Substitutions in a minibinder against a DUF6538 protein

The target is a DUF6538 domain-containing protein from Camelimonas lactis.

Target sequence: MVLSMARPFKHPKTGMYWFRRVVPKDLQALVGKREERRSLRTKDPAKAREAHSAVAAEVEAHWAALRSPALTLNNREIVALAGTVYAEMVAQFAGEPGSPSTWDHVLRIDQEFRQAGKLEEWNGAMVDTLLRRKALHVDATTRARLYDHESPRLSVP

Starting binder: QEEEEEEEDEEEDEDFDDDERAMKKKQKKLLKKLKKKTGNPETYKALKWFIDKMFQFFIRMLRRNQ

Here is the predicted structure of the unmutated complex.
Amino acid sequence: MVLSMARPFKHPKTGMYWFRRVVPKDLQALVGKREERRSLRTKDPAKAREAHSAVAAEVEAHWAALRSPALTLNNREIVALAGTVYAEMVAQFAGEPGSPSTWDHVLRIDQEFRQAGKLEEWNGAMVDTLLRRKALHVDATTRARLYDHESPRLSVP
Amino acid sequence: QEEEEEEEDEEEDEDFDDDERAMKKKQKKLLKKLKKKTGNPETYKALKWFIDKMFQFFIRMLRRNQ
Repeated sequence: MVLSMARPFKHPKTGMYWFRRVVPKDLQALVGKREERRSLRTKDPAKAREAHSAVAAEVEAHWAALRSPALTLNNREIVALAGTVYAEMVAQFAGEPGSPSTWDHVLRIDQEFRQAGKLEEWNGAMVDTLLRRKALHVDATTRARLYDHESPRLSVP
Repeated sequence: QEEEEEEEDEEEDEDFDDDERAMKKKQKKLLKKLKKKTGNPETYKALKWFIDKMFQFFIRMLRRNQ
């Protein structure tokens, strides 16, 4: 009998299904939490089981990456990684592209964060999300270069 | 007259997982900093639009299981 058949947790108040898994002790400091909880975005048990399997695989890949030595990506790999999200970013603005004046303000602020050495504060959320979704564990140098490549300038033709 | 503090805590617990909640906190922190940094309400309004759109995108990325 394999206990890996853990099942979606049904939230008693909303009926929404959730993934829940205790984070291994050796990874809790790196992950920053004791338990991984992810909404499965469905109240349908069959869809919940499918989503639970996909989330479990993603979580396990993320944990495996954290146990591996940090990677150093070369420039081509960094550009390719940044590009995987580009089409989705363009689509995010397609219905409301913003005015040229708005983009002038955005690019000016981006430059101010860049000049102040605070790109992590500006781009960190994007980079962290991308790395987690790709199950990548990278060194600090690679992370810093990703901050540089996740510029709003990529959203401008 | 803009604020009051309704049931945001209860909905936050039910609707957002831990990563999404952390993302919302980062968004609020960044917006607070930008409001302080810009003295022009129109400039802040433009930046808020962009930041809100970007964080909607980040939340969407977190929700993708593929």

Every structure and every verdict on binding here comes from computation, not measurement.

1. How does the starting binder, our first template, fare with alanine in place of Glu20 and leucine in place of Phe50? Prediction: It is far inferior by the score, and both substitutions are dropped. In the template, Glu20 forms a salt bridge with target Arg41, while Phe50, in helix 3, nestles among target Phe93, Trp103, Val106, Trp122 and Pro152. The variant cannot be placed reliably. Losing the large ring from this hydrophobic pocket is a plausible cause, but the lost charge may also matter.

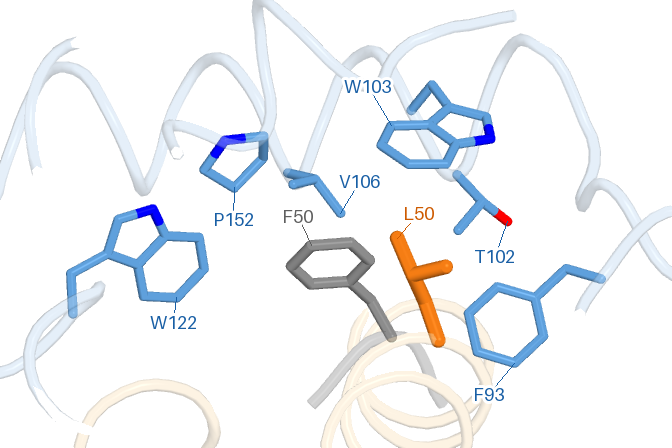
Leucine in place of binder Phe50 near target Phe93, Trp103, Val106 and Trp122, with the old side chain gray, the new one orange and target residues blue. Throughout, dashed lines are the polar contacts of just the one model drawn; a bond that most other predictions lack is treated as absent in the text.

2. What comes of glutamate in place of Asp17 and valine in place of Lys53? Prediction: The pair is expected to weaken binding, so the template stays. Loop residue 17 leaves target Trp18 and Arg38 and only grazes Arg37. In helix 3, valine still touches target Phe93, but lacks the lysine's salt bridge to Glu96 and backbone hydrogen bond to Gln92. Neighbouring loop contacts also rearrange, so blame cannot be assigned.

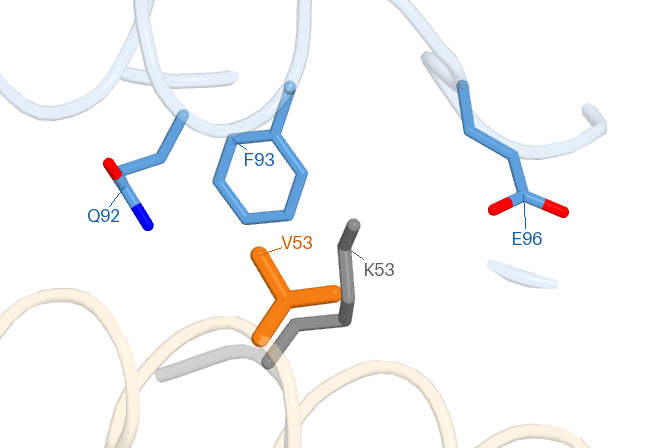
Valine in place of binder Lys53, with target Gln92, Phe93 and Glu96.

3. What does glutamate in place of Lys33 do? Prediction: The score is essentially unchanged, and lysine stays. In helix 2, it pairs with target Glu121 but lies near the like-charged Lys118. Glutamate touches target Phe113 and faces a like charge at Glu121. With both signs nearby, perhaps neither charge has a clear advantage.

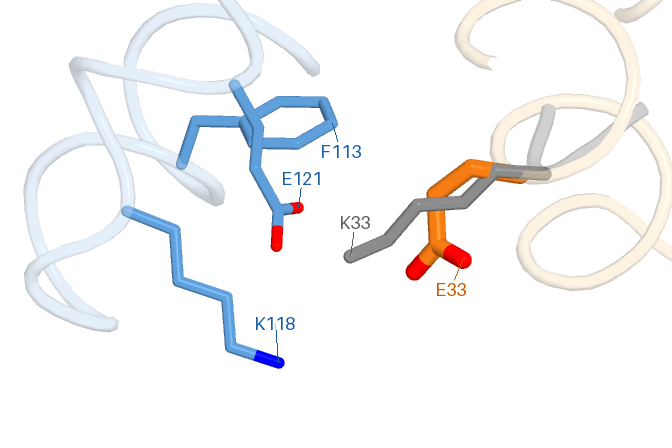
Glutamate in place of binder Lys33, with target Phe113, Lys118 and Glu121.

4. How about tyrosine in place of Glu10? Prediction: It scores level with the template and is not kept. Neither side chain at this loop position makes lasting contact with the target, which probably explains the indifference.

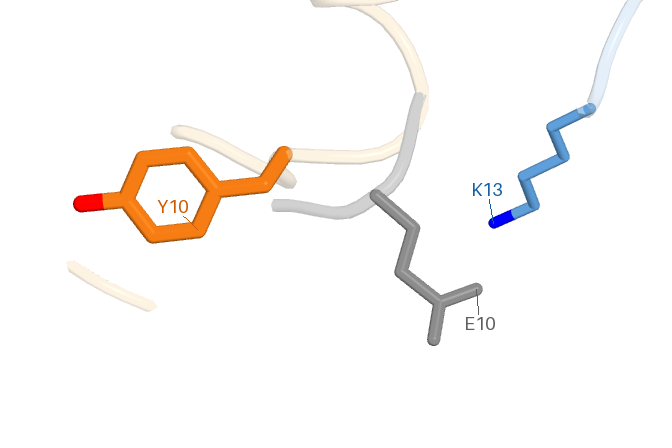
Tyrosine in place of binder Glu10, with target Lys13.

5. What follows from serine in place of Glu14? Prediction: Computed binding hardly moves, and the template stands. The loop glutamate rests against target Thr14, whereas the shorter serine finds no stable partner. That contact appears to be worth little.

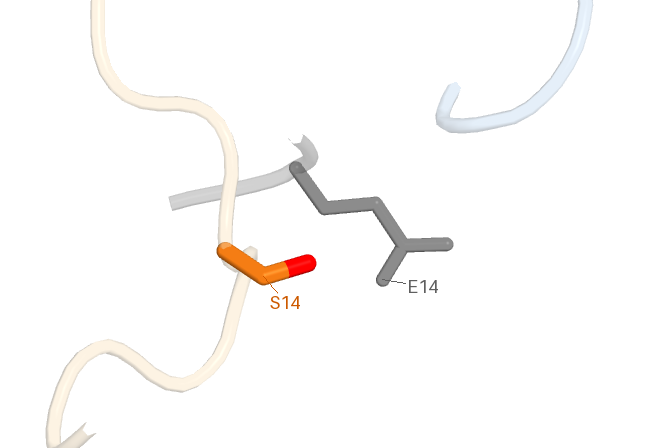
Serine in place of binder Glu14, with the old binder overlaid on the new pose and no target residue near enough to draw.

6. What about phenylalanine in place of Trp49 and leucine in place of Met61? Prediction: These helix 3 substitutions are expected to destabilize the complex and are discarded. Phenylalanine keeps the tryptophan's contacts with target Phe93, Glu96, Pro97 and Gly98 but misses Thr102. Leucine trades the methionine's target partners, Val85 and Thr129, for Met126. A smaller ring and a branched chain may cover this surface less well, though their effects cannot be separated.

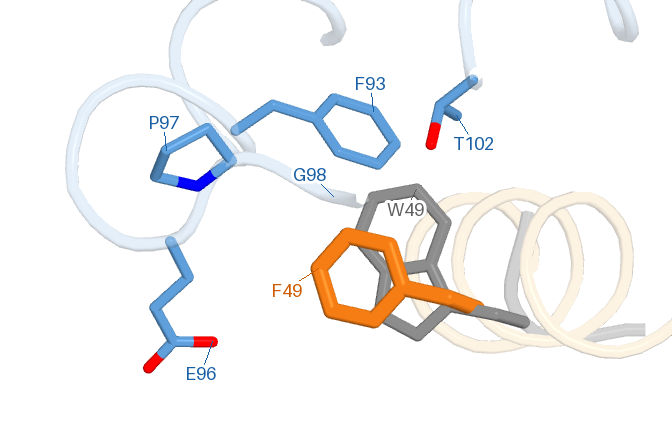
Phenylalanine in place of binder Trp49, with target Phe93, Glu96, Pro97, Gly98 and Thr102.

7. How do tyrosine in place of Glu14 and leucine in place of Ala46 compare with the template? Prediction: The score is about the same, and neither is adopted. Tyrosine keeps target Thr14 and adds His11. In helix 3, leucine retains the alanine's contact with target Thr102 but loses His105. The extra bulk brings no evident net gain.

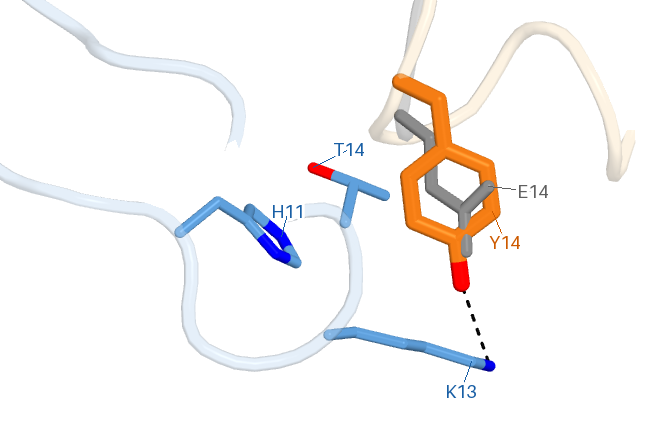
Tyrosine in place of binder Glu14, with target His11, Lys13 and Thr14.

8. What is the effect of serine in place of Lys37? Prediction: The variant is inferior by the score, so lysine remains. From helix 2, the lysine lies along target Ile109 and forms a salt bridge with Glu112. Serine holds neither, suggesting that length, positive charge or both matter here.

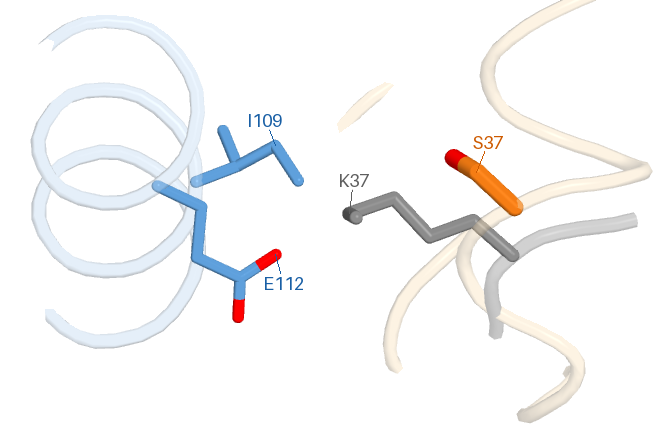
Serine in place of binder Lys37, with target Ile109 and Glu112.

9. What happens with alanine in place of Lys26 and isoleucine in place of Thr43? Prediction: Together they are expected to strengthen binding, and this variant becomes the template. In helix 2, alanine gives up the salt bridge to target Asp128 and just brushes Ala125. In helix 3, isoleucine meets target His105 as threonine does, but with a wholly nonpolar side chain. Binder Met54 and Phe55 gain target Met126, and binder Phe58 moves from target Ala125 to Thr129. Better hydrophobic seating may explain the gain, but neither substitution is tested alone.

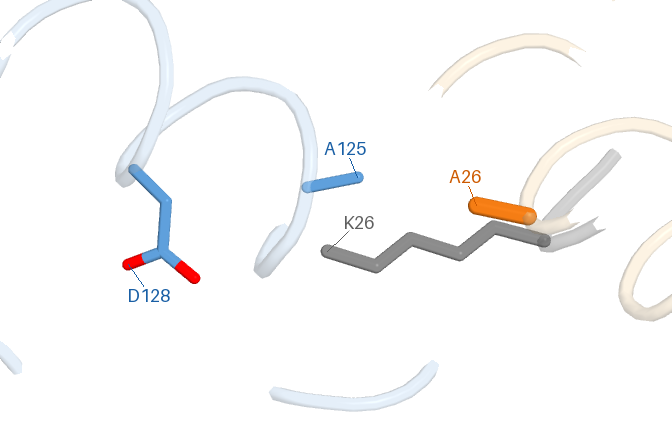
Alanine in place of binder Lys26, with target Ala125 and Asp128.

10. How does this template respond to tryptophan in place of Lys33 and asparagine in place of Arg63? Prediction: Binding is expected to weaken, and both are set aside. Tryptophan leans on target Phe113 and forfeits the Glu121 salt bridge. Asparagine, in helix 3, turns a like-charge encounter with target Arg41 into a hydrogen bond, while binder Lys37 and Ala46 lose target Ile109 and His105, respectively. Since round 3 tolerates losing the same salt bridge, tryptophan's bulk or the change at 63 seems the likelier cause.

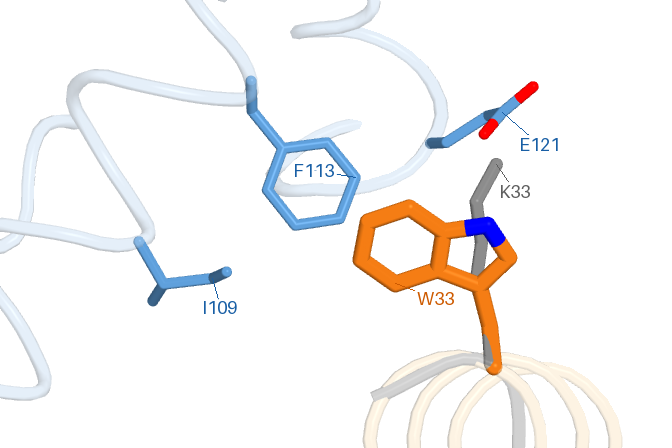
Tryptophan in place of binder Lys33, with target Ile109, Phe113 and Glu121.

11. What results from tryptophan in place of Phe58? Prediction: The modelled complex is about as stable as before, and phenylalanine stays. The larger ring in helix 3 keeps target Met126 and Thr129 and adds Val85 and Leu130. However, binder Phe57 loses target Val85 and binder Phe55 loses target Ala125, so packing may simply be redistributed.

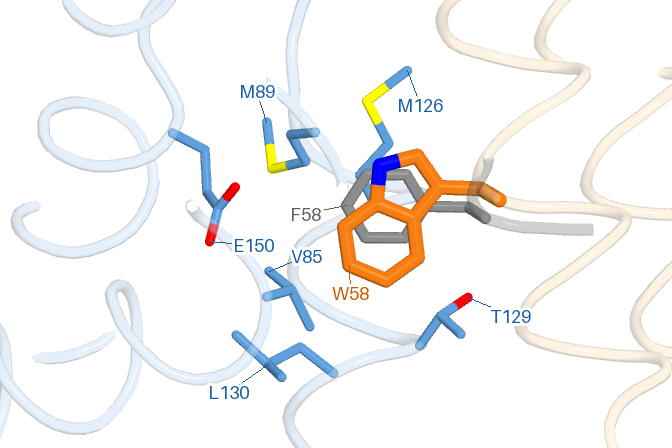
Tryptophan in place of binder Phe58, with target Val85, Met126, Thr129 and Leu130.

12. What does arginine in place of Met54 bring? Prediction: It is superior by the score and joins the template. The methionine in helix 3 sits against target Met89, Phe93 and Met126. Arginine instead hydrogen-bonds to target Asn123 and the backbone of Trp122. Its long chain probably reaches polar groups that methionine cannot satisfy. Binder Asp17 and Asp19 also gain salt bridges to target Arg133, which may contribute, although Asp19 loses one to target Lys33.

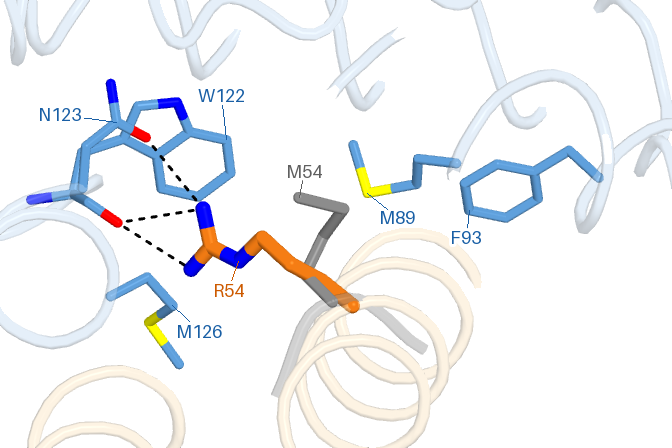
Arginine in place of binder Met54, with target Met89, Phe93, Trp122, Asn123 and Met126.

13. How does leucine in place of Met23 perform? Prediction: The score shows no real difference, and methionine is retained. Leucine, in helix 2, keeps target Ala125 and Met126 but not Thr129. Either nonpolar side chain seems adequate for this patch.

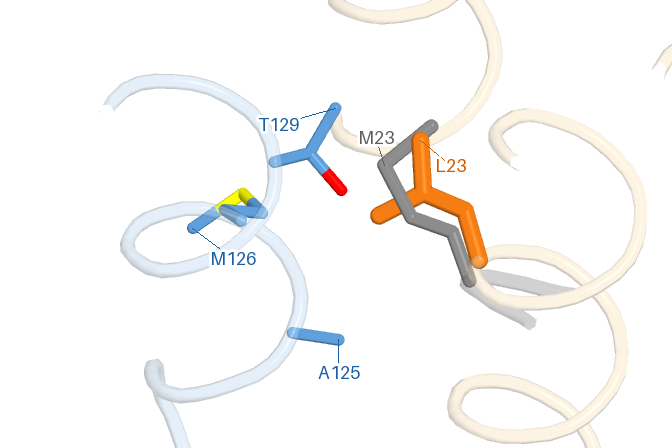
Leucine in place of binder Met23, with target Ala125, Met126 and Thr129.

14. What about glutamate in place of Asp15? Prediction: Expected binding is much the same, so the template is unaltered. Both loop residues make a backbone hydrogen bond with target Arg41, an interaction that presumably depends little on side-chain length.

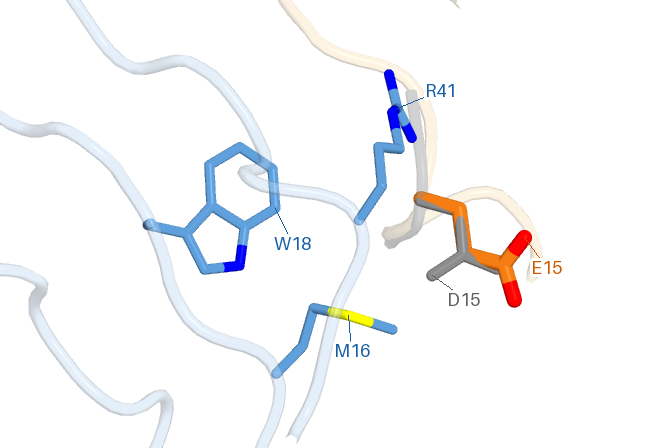
Glutamate in place of binder Asp15, with target Met16, Trp18 and Arg41.

15. What happens with methionine in place of Lys53? Prediction: It roughly ties with the template and is not carried forward. Methionine loses the salt bridge to target Glu96, keeps Phe93 and makes a backbone hydrogen bond to Gln92. The charge thus looks dispensable, hinting that the setback in round 2 arises from valine's short, branched shape or from the substitution at 17.

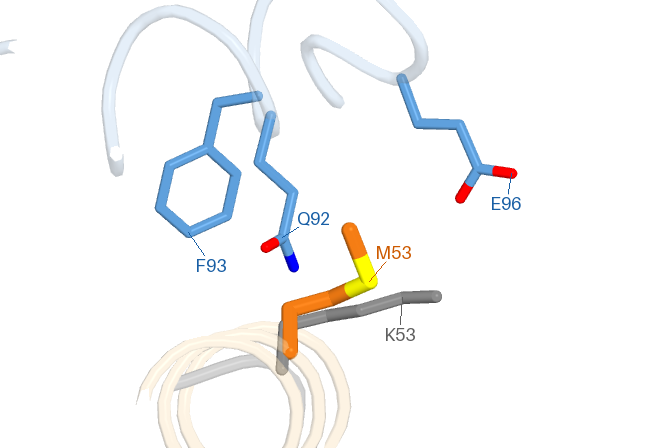
Methionine in place of binder Lys53, with target Gln92, Phe93 and Glu96.

16. What comes of glutamine in place of Leu47? Prediction: It is expected to destabilize the complex, and leucine stays. From helix 3, leucine contacts target His105, Val106 and Ile109, while glutamine keeps only Ile109. Binder Leu34 also loses target Phe113, and binder Lys37 loses target Ile109. A polar amide probably suits this largely nonpolar patch poorly.

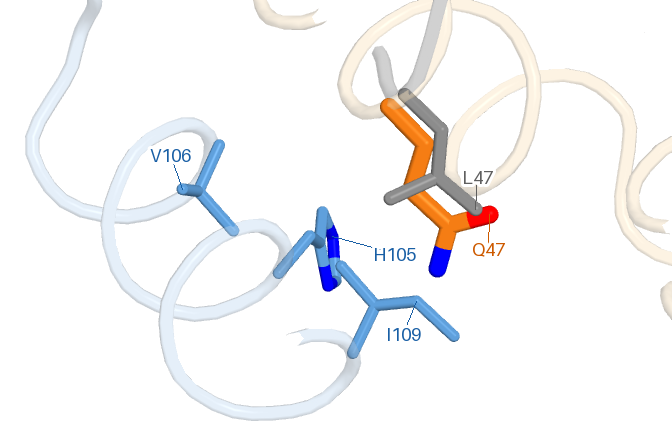
Glutamine in place of binder Leu47, with target His105, Val106 and Ile109.

The best design overall is the template from round 12, carrying Ala26, Ile43 and Arg54. It is far superior to the starting binder by the score, and its interface is predicted with confidence.

Final binder: QEEEEEEEDEEEDEDFDDDERAMKKAQKKLLKKLKKKTGNPEIYKALKWFIDKRFQFFIRMLRRNQ

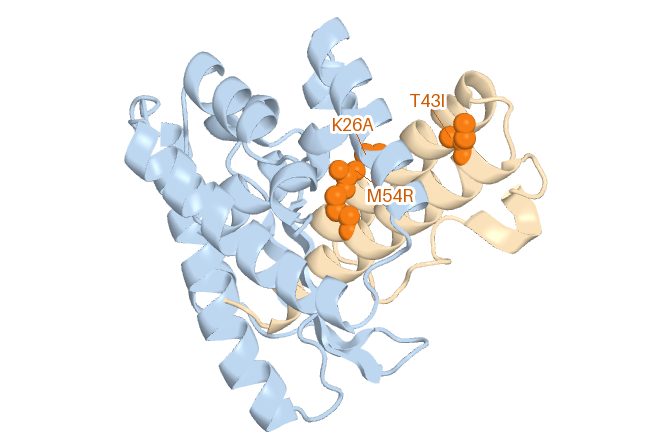
The whole final complex, with the target pale blue, the binder pale orange and side chains that differ from the start as orange spheres.

What does this target want from a binder? The predictions favor a hydrophobic face on helix 3, with Leu47 against target Val106 and Ile109, and aromatic rings at 49, 50, 57 and 58. Leu30 and Leu34 extend that face from helix 2. The evidence is direct for Leu47, whereas Trp49 and Phe50 are changed only in pairs, and Leu30, Leu34 and Phe57 are supported by contacts alone.

The predictions also favor long, basic side chains at two binder positions: Arg54, donating hydrogen bonds to target Trp122 and Asn123, and Lys37, pairing with target Glu112. Ala26 and Ile43 are favored as a pair. Acidic binder residues 17 to 20 complement the target's basic patch around Lys33, Arg41, Arg132 and Arg133, though none is tested alone.

Binder positions 10, 14, 15 and 23 tolerate the substitutions tried, and the salt bridges from Lys33 and Lys53 appear optional. The predictions argue against a polar residue at 47 or a short one at 37, and suggest caution about shrinking the rings at 49 and 50.